The target is an ArsR-type helix-turn-helix protein from Bacillota, a member of a family of bacterial transcriptional regulators. Its site combines a nonpolar patch, formed where two helical segments meet, with a charged rim and the end of the chain. The effects described here come from a structure prediction model, structures and outcomes alike, and real binding may differ.

Target sequence: METMLDTATQEKVNVYLPKNSALSALADFFSAFSDVTRAKIICALSLSEMCVTDLSKTLDLNQTTLSHQLKMLKVQNVVEDRREGKVVYYKLKDNRVEDVLLAGVKCLGY

Starting binder, a helical miniprotein of 81 residues: GEAMRASIRRLADLVIEFSALSRRIETEAEKRELVRLYREIRRLAERLLRTAEGDDRALVAFLEGLAMKSRRAQRYHRQFQ

Structure prediction before any mutation:
């Protein structure tokens, strides 16, 4: 039995594959979830908006590490910030980020 | 084991449905359905937390938290008792 795809199927795959630019954007988005520290931050923020001090205490992480990770998550459009007085609060940029977390939970064999 | 994993999957499905509904509440029927989901999630999570351990327990608590954080659902829950 042959192990290769037939020509009609190969053509359908070629037609429907996203272009590299779209795949790169998708890969960048998922990279936000590929680090345990960033995953912890995303989970915490899915429960409540928090400032860096709140996150530091909640996650037991130093503020320098958190600031770096939060900057990365902002660039990746996963979180946004707002200023309230002297304090900067972070939250998930879109509530559909929670849906991505939930999809991940289901994929882990649950 | 297998039963626990299936229950966690059901809990996740309920939370997904709850989250989607909470974004589009317009009618009294939708408010009542949100409360029904809120109560079902709470009941299932509390039941699972009695026996869940380790990573399973943490995951159940997290899923429960995603729904229970809703101030709107909390208000409707009190309103419809």

On the target, Cys43, Ser46 and Leu47 lie beside a helix bearing Leu102 and Val105. That helix also carries the acidic Glu98 and Asp99 and the basic Lys106, and it leads into a short tail of Gly109 and Tyr110. The binder meets this surface with its first and third helices. Each variant is compared with the working design, the best so far, which at first is the starting binder.

With tyrosine in place of the binder's Ile16 and glutamine in place of its Lys69, the variant ranks lower. Ile16, in the first helix, rests against the target's Leu102. Lys69, in the third, lies along the target's Leu47, donates a hydrogen bond to the Ser46 backbone and pairs with Glu98. Glutamine cannot form that salt bridge, and tyrosine needs more room than isoleucine, but the variant cannot be placed reliably and either change could be responsible.

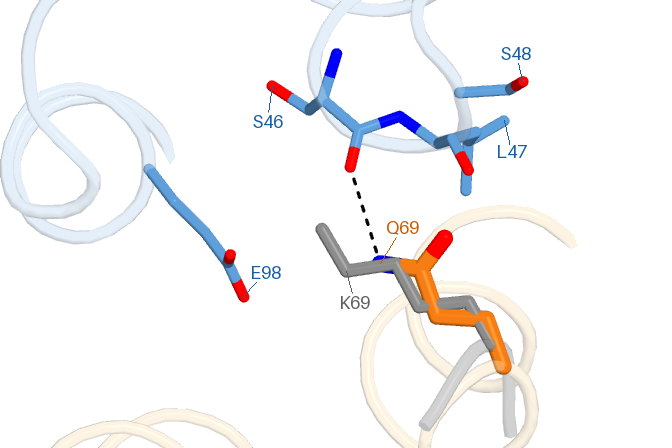
Glutamine in place of Lys69, near the target's Ser46, Leu47 and Glu98, with the old side chain gray, the new one orange and target residues blue. Each close-up shows one of several predicted models, with close polar atoms joined by dashes; the discussion ignores those that don't recur across predictions.

Serine in place of the binder's Arg5 leaves the score about the same. The arginine, near the start of the first helix, lies against the target's Tyr110. The variant's position on the target is uncertain, so the tie says little about what serine does there. Arg5 stays.

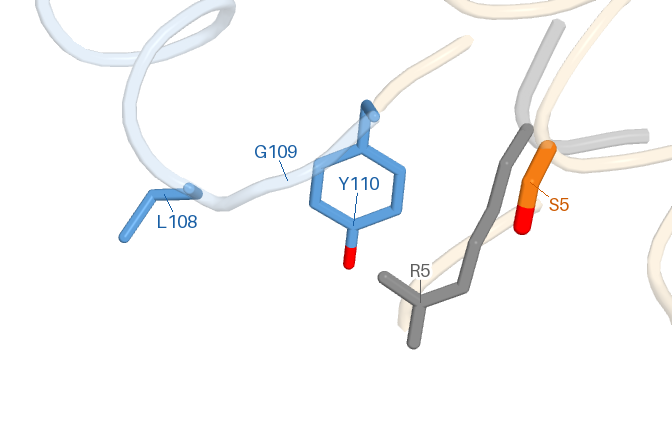
Serine in place of Arg5, near the target's Leu108, Gly109 and Tyr110.

A variant with leucine in place of the binder's Arg5 and tyrosine in place of its Arg9 is inferior by the score. Both arginines touch the target's Tyr110, and Arg9 also hydrogen-bonds to the backbone of Gly109 and Tyr110. Losing these flexible donors may loosen the hold on the tail, although the model gives no dependable arrangement in which to check this.

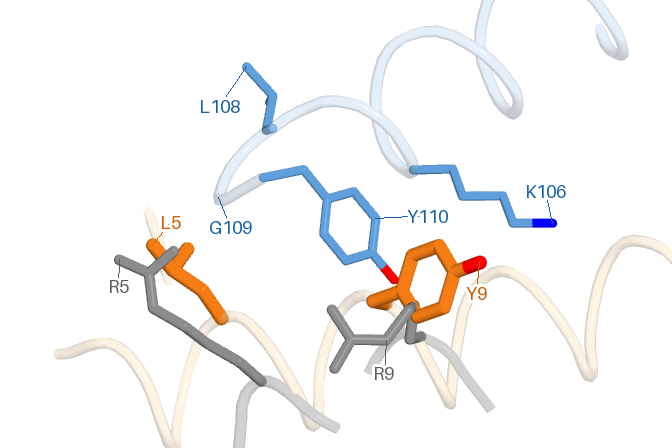
Tyrosine in place of Arg9 and leucine in place of Arg5, with the target's Lys106, Gly109 and Tyr110.

Threonine in place of the binder's Phe62 is computed to be unfavorable. The phenyl ring projects from the third helix onto the target's Cys43 and Leu47. No trustworthy binding geometry emerges with threonine, which is probably too small and polar to cover this patch.

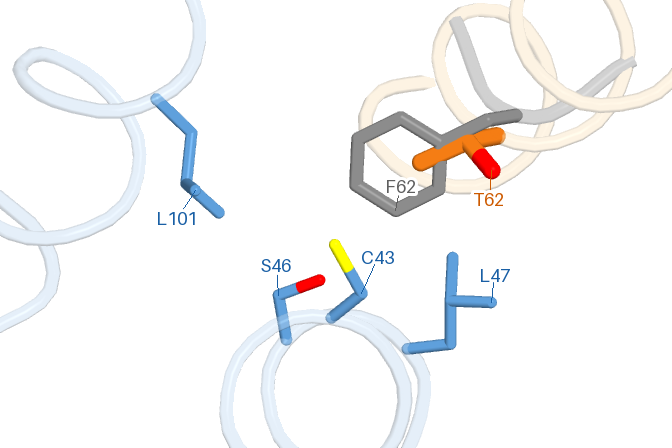
Threonine in place of Phe62, beside the target's Cys43, Ser46, Leu47 and Leu101.

Aspartate in place of the binder's Glu46, together with tyrosine in place of its Arg57, makes no appreciable difference to the ranking. These positions, in the second and third helices, have no lasting contact with the target before or after. Neither substitution is kept.

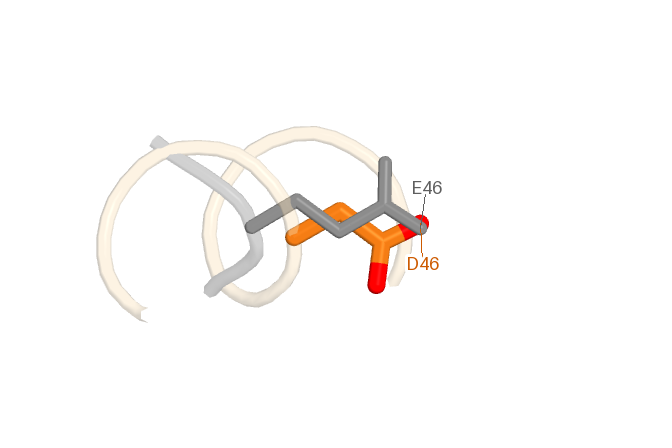
Aspartate in place of Glu46, with no target residue close enough to be drawn.

Leucine in place of the binder's Ile16 is predicted to be harmless, though it brings no gain. The two isomers offer similar nonpolar bulk, which could explain the tie. The placement is too uncertain to show whether leucine inherits the contact with the target's Leu102, and isoleucine remains.

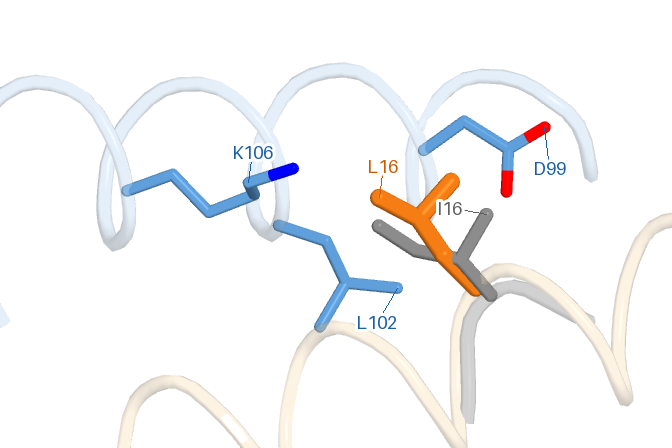
Leucine in place of Ile16, near the target's Asp99, Leu102 and Lys106.

With lysine in place of the binder's Ser19 and tryptophan in place of its Phe62, the modelled interaction gets much stronger. Ser19, in the first helix, only grazes the target's Glu98 and Asp99. Lysine forms salt bridges with both and lays its hydrocarbon stem against Leu102.

Tryptophan keeps the phenylalanine's contacts with the target's Cys43 and Leu47 and extends to Leu101 and Leu102. It also hydrogen-bonds to Ser46 and the Cys43 backbone, since an indole offers a donor that a phenyl ring lacks. Nearby, the binder's Arg23 comes against the target's Arg96. Charge pairing and fuller nonpolar coverage are both plausible sources of the gain, and this variant cannot separate them. Both substitutions enter the working design.

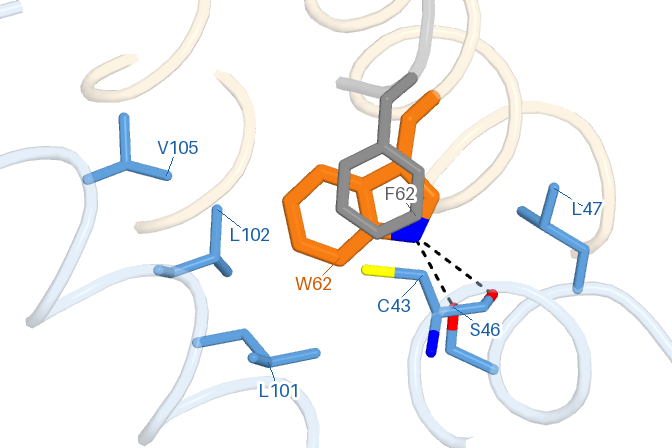
Tryptophan in place of Phe62, among the target's Cys43, Ser46, Leu47, Leu101 and Leu102.

Tyrosine in place of the binder's Leu59, combined with asparagine in place of its Leu66, ranks far lower. These leucines flank Trp62 along the third helix, with Leu59 against the target's Val105 and Tyr110, and Leu66 against Ser46, Glu98 and Leu102. The model no longer settles on a way for the proteins to meet, perhaps because this nonpolar row is disturbed at both ends.

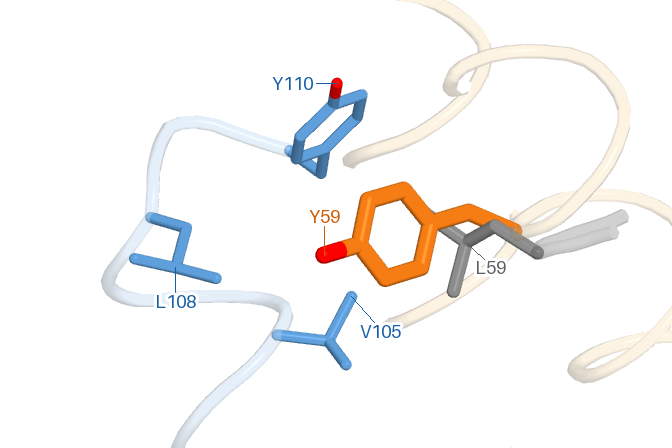
Tyrosine in place of Leu59, near the target's Val105, Leu108 and Tyr110.

Tryptophan in place of the binder's Tyr38 is neutral by the score and is not adopted. Neither ring makes steady contact with the target from this position in the second helix, so the added aromatic surface appears to go unused.

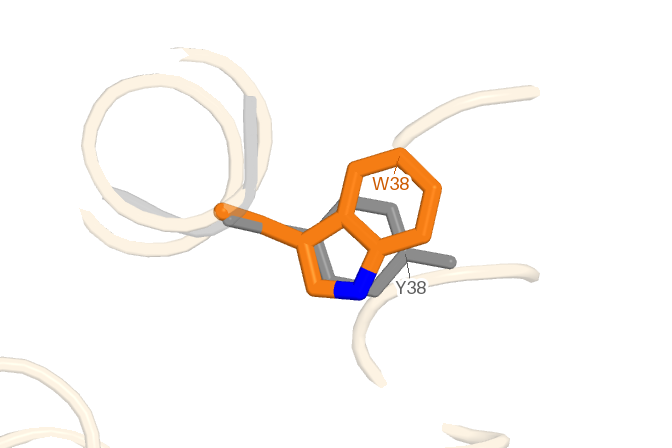
Tryptophan in place of Tyr38, with no target residue within drawing range.

Asparagine in place of the binder's Leu66, now on its own, is predicted to be very harmful. The leucine's fit against the target's Ser46, Glu98 and Leu102 gives way to a complex with no reliable geometry. An amide is similar in size but costly to remove from water, so this position probably needs nonpolar character. This substitution is enough to account for the earlier paired loss, which leaves the effect of tyrosine at position 59 unknown.

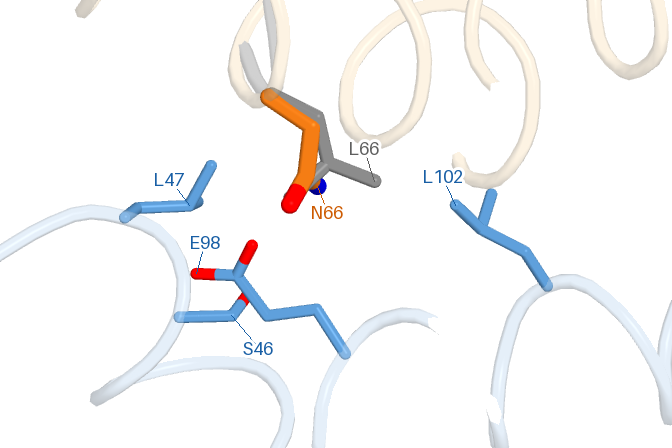
Asparagine in place of Leu66, beside the target's Ser46, Leu47, Glu98 and Leu102.

Arginine in place of the binder's Ala12 is superior by the score. Alanine makes no steady contact from this point on the first helix, whereas arginine reaches the target's Lys106 and Tyr110 and hydrogen-bonds to the Tyr110 backbone. In exchange, the binder's Ile8 leaves Tyr110, and its Asp13 and Ile16 lose their salt bridge and nonpolar contact, respectively, with Lys106. The new hold on the tail appears to outweigh these losses, and Arg12 is carried forward.

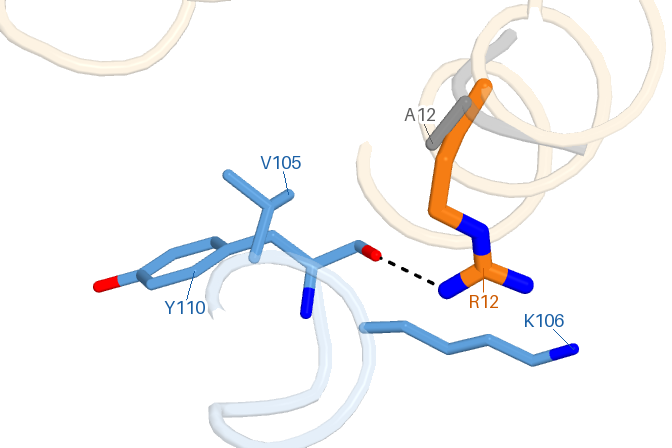
Arginine in place of Ala12, with the target's Val105, Lys106 and Tyr110.

Glutamate in place of the binder's Asp56 is computed to be favorable. Aspartate, in the third helix, has no persistent partner on the target, but glutamate touches Tyr110, and the binder's Ile8 regains its contact with that residue. Because the charge is unchanged, the likely benefit is the reach of one extra methylene group. Glu56 joins the working design.

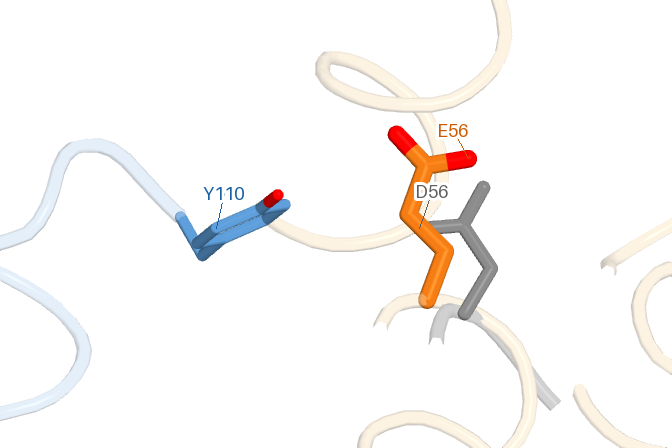
Glutamate in place of Asp56, next to the target's Tyr110.

With leucine in place of the binder's Arg5 and glutamate in place of its Lys69, the modelled interaction gets much weaker. In the current working design, Arg5 hydrogen-bonds to the target's Tyr110 as well as lying against it, and leucine preserves only the nonpolar contact. Glutamate loses the lysine's links to the target's Ser46 and Glu98 and merely brushes Leu47.

The binder's Lys19 also lets go of the target's Asp99 and Leu102, while its Val15 gains Leu102 and its Arg23 shifts from Arg96 toward the Asn95 backbone. An acid brought near the acidic rim is a plausible cause of the decline, but the change at position 5 may share in it.

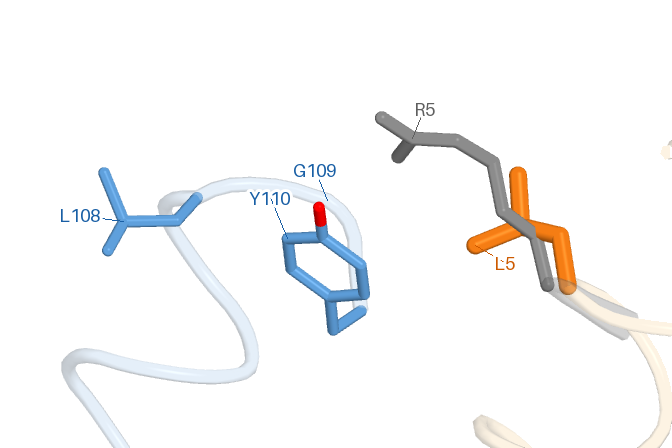
Leucine in place of Arg5, alongside the target's Leu108, Gly109 and Tyr110.

Valine in place of the binder's Arg23, with asparagine in place of its Lys69, is far inferior by the score. Arg23, in the first helix, hydrogen-bonds to the target's Asn95 and pairs with Asp99, despite the like charge of Arg96 close by. Valine keeps none of this. Asparagine gives up the lysine's bonds to the target's Ser46 and Glu98 and scarcely reaches Leu47. Removing two positive charges from the acidic rim probably explains the loss, though their separate shares are unknown.

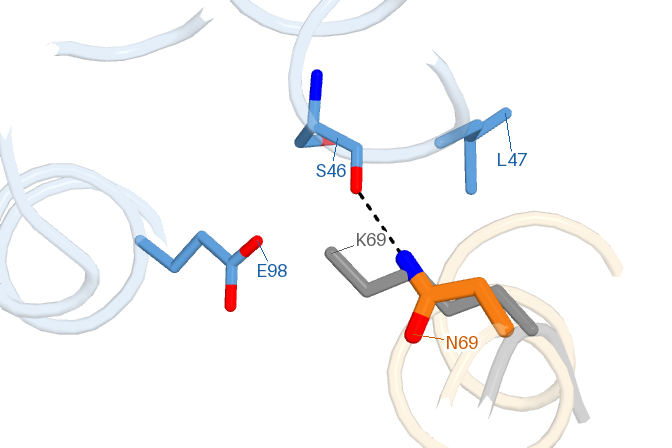
Asparagine in place of Lys69, near the target's Ser46, Leu47 and Glu98.

Aspartate in place of the binder's Leu59 is computed to be strongly unfavorable. Leucine's contacts with the target's Val105 and Tyr110 vanish, and the short carboxylate finds no replacement. The binder's Ile8 and Arg9 also release the target's tail, although its Asp13 recovers the salt bridge to Lys106. This suggests that Leu59 helps hold the tail where the first helix can engage it.

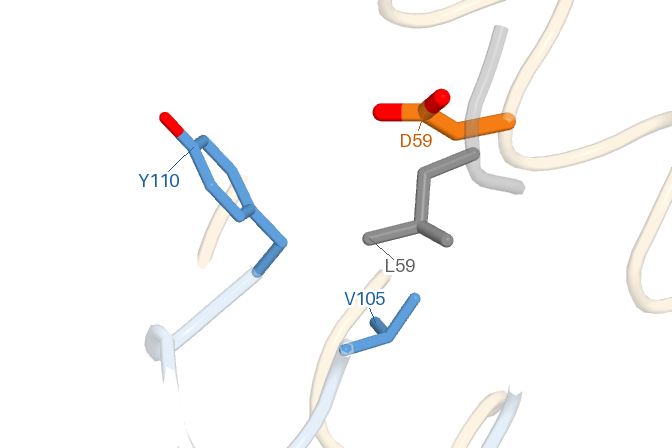
Aspartate in place of Leu59, near the target's Val105 and Tyr110.

The variant with arginine in place of the binder's Ile16 and serine in place of its Lys19 ranks lower. Position 16 trades a nonpolar contact with the target's Leu102 for a positive charge near Lys106. Position 19 trades its salt bridges to Glu98 and Asp99, and its contact with Leu102, for a hydrogen bond to Glu98. The binder's Val15 picks up Leu102, while its Arg23 moves away from Arg96 and touches Asn95 without the former hydrogen bond. Repulsion and lost charge pairing may both contribute.

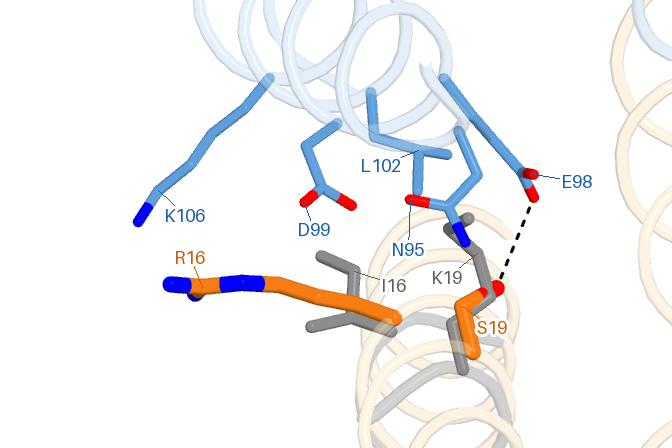
Serine in place of Lys19 and arginine in place of Ile16, with the target's Glu98, Asp99, Leu102 and Lys106.

Phenylalanine in place of the binder's Arg5 is predicted to be harmful. The ring still meets the target's Tyr110 but cannot hydrogen-bond to it. The binder's Glu56 also loses Tyr110, while its Val15 gains Leu102. Serine was tolerated here in the starting binder, where no such bond was seen, so the value of Arg5 may depend on the surrounding contacts that have since formed.

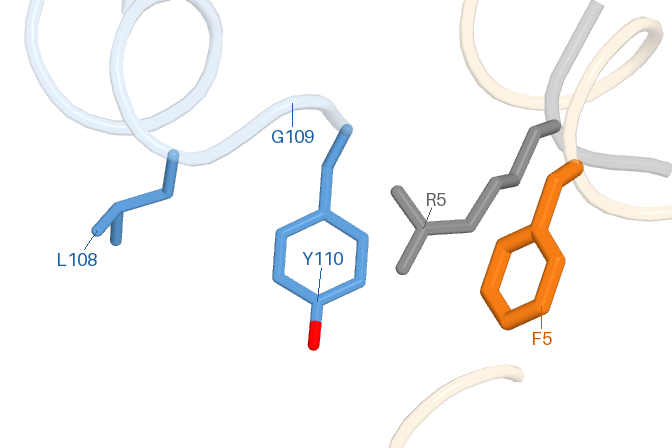
Phenylalanine in place of Arg5, beside the target's Leu108, Gly109 and Tyr110.

Arginine in place of the binder's Lys19 ranks about level with the working design. It preserves both salt bridges and the contact with the target's Leu102, lies along Glu98 and adds a hydrogen bond to the Asn95 backbone. Meanwhile the binder's Ile16 loses Leu102 and its Arg23 draws away from Arg96. Either long, basic side chain seems to serve, and lysine is retained.

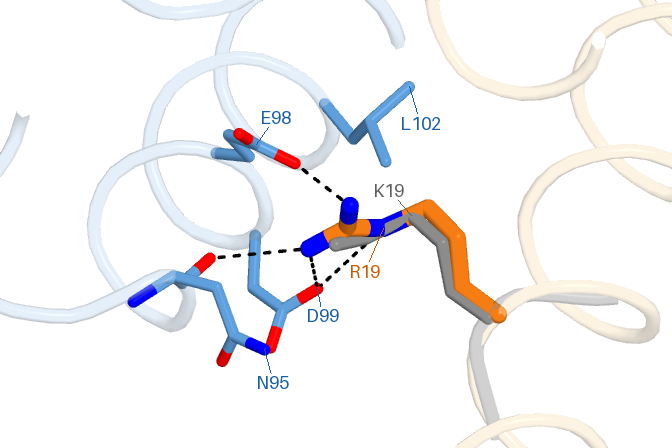
Arginine in place of Lys19, with the target's Asn95, Glu98, Asp99 and Leu102.

The best design overall carries arginine in place of Ala12, lysine in place of Ser19, glutamate in place of Asp56 and tryptophan in place of Phe62. It ranks far above the starting binder, and its interface is predicted with confidence.

Final binder: GEAMRASIRRLRDLVIEFKALSRRIETEAEKRELVRLYREIRRLAERLLRTAEGDERALVAWLEGLAMKSRRAQRYHRQFQ

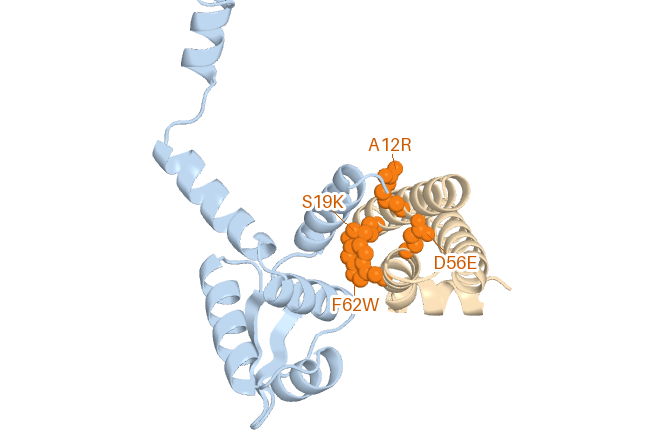
The whole final complex, with the target pale blue, the binder pale orange and the side chains that differ from the start as orange spheres.

The predictions favor a nonpolar row on the binder's third helix, with leucines at 59 and 66 and a large aromatic at 62, covering the target's Leu47, Leu101, Leu102 and Val105. Tryptophan, which also hydrogen-bonds to the target's Ser46, fills position 62 in the best design, though it was introduced only together with Lys19. The binder's position 16 borders this patch and accepts isoleucine or, less certainly, leucine.

Toward the target's Glu98 and Asp99, the predictions favor long, basic side chains on the binder: lysine or arginine at 19, arginine at 23 and lysine at 69, with the support coming mostly from paired substitutions. Around the target's Gly109 and Tyr110, they favor reach and hydrogen bonding from the binder's arginines at 5, 9 and 12, backed by Ile8 and Glu56.

The changes to avoid, by these predictions, are small polar or charged residues in the nonpolar row, removal or reversal of the positive charges facing the acidic rim, and a purely nonpolar side chain at the binder's position 5. A positive charge at its position 16, near the target's Lys106, is also suspect. The substitutions tried away from the interface offer no computed gain.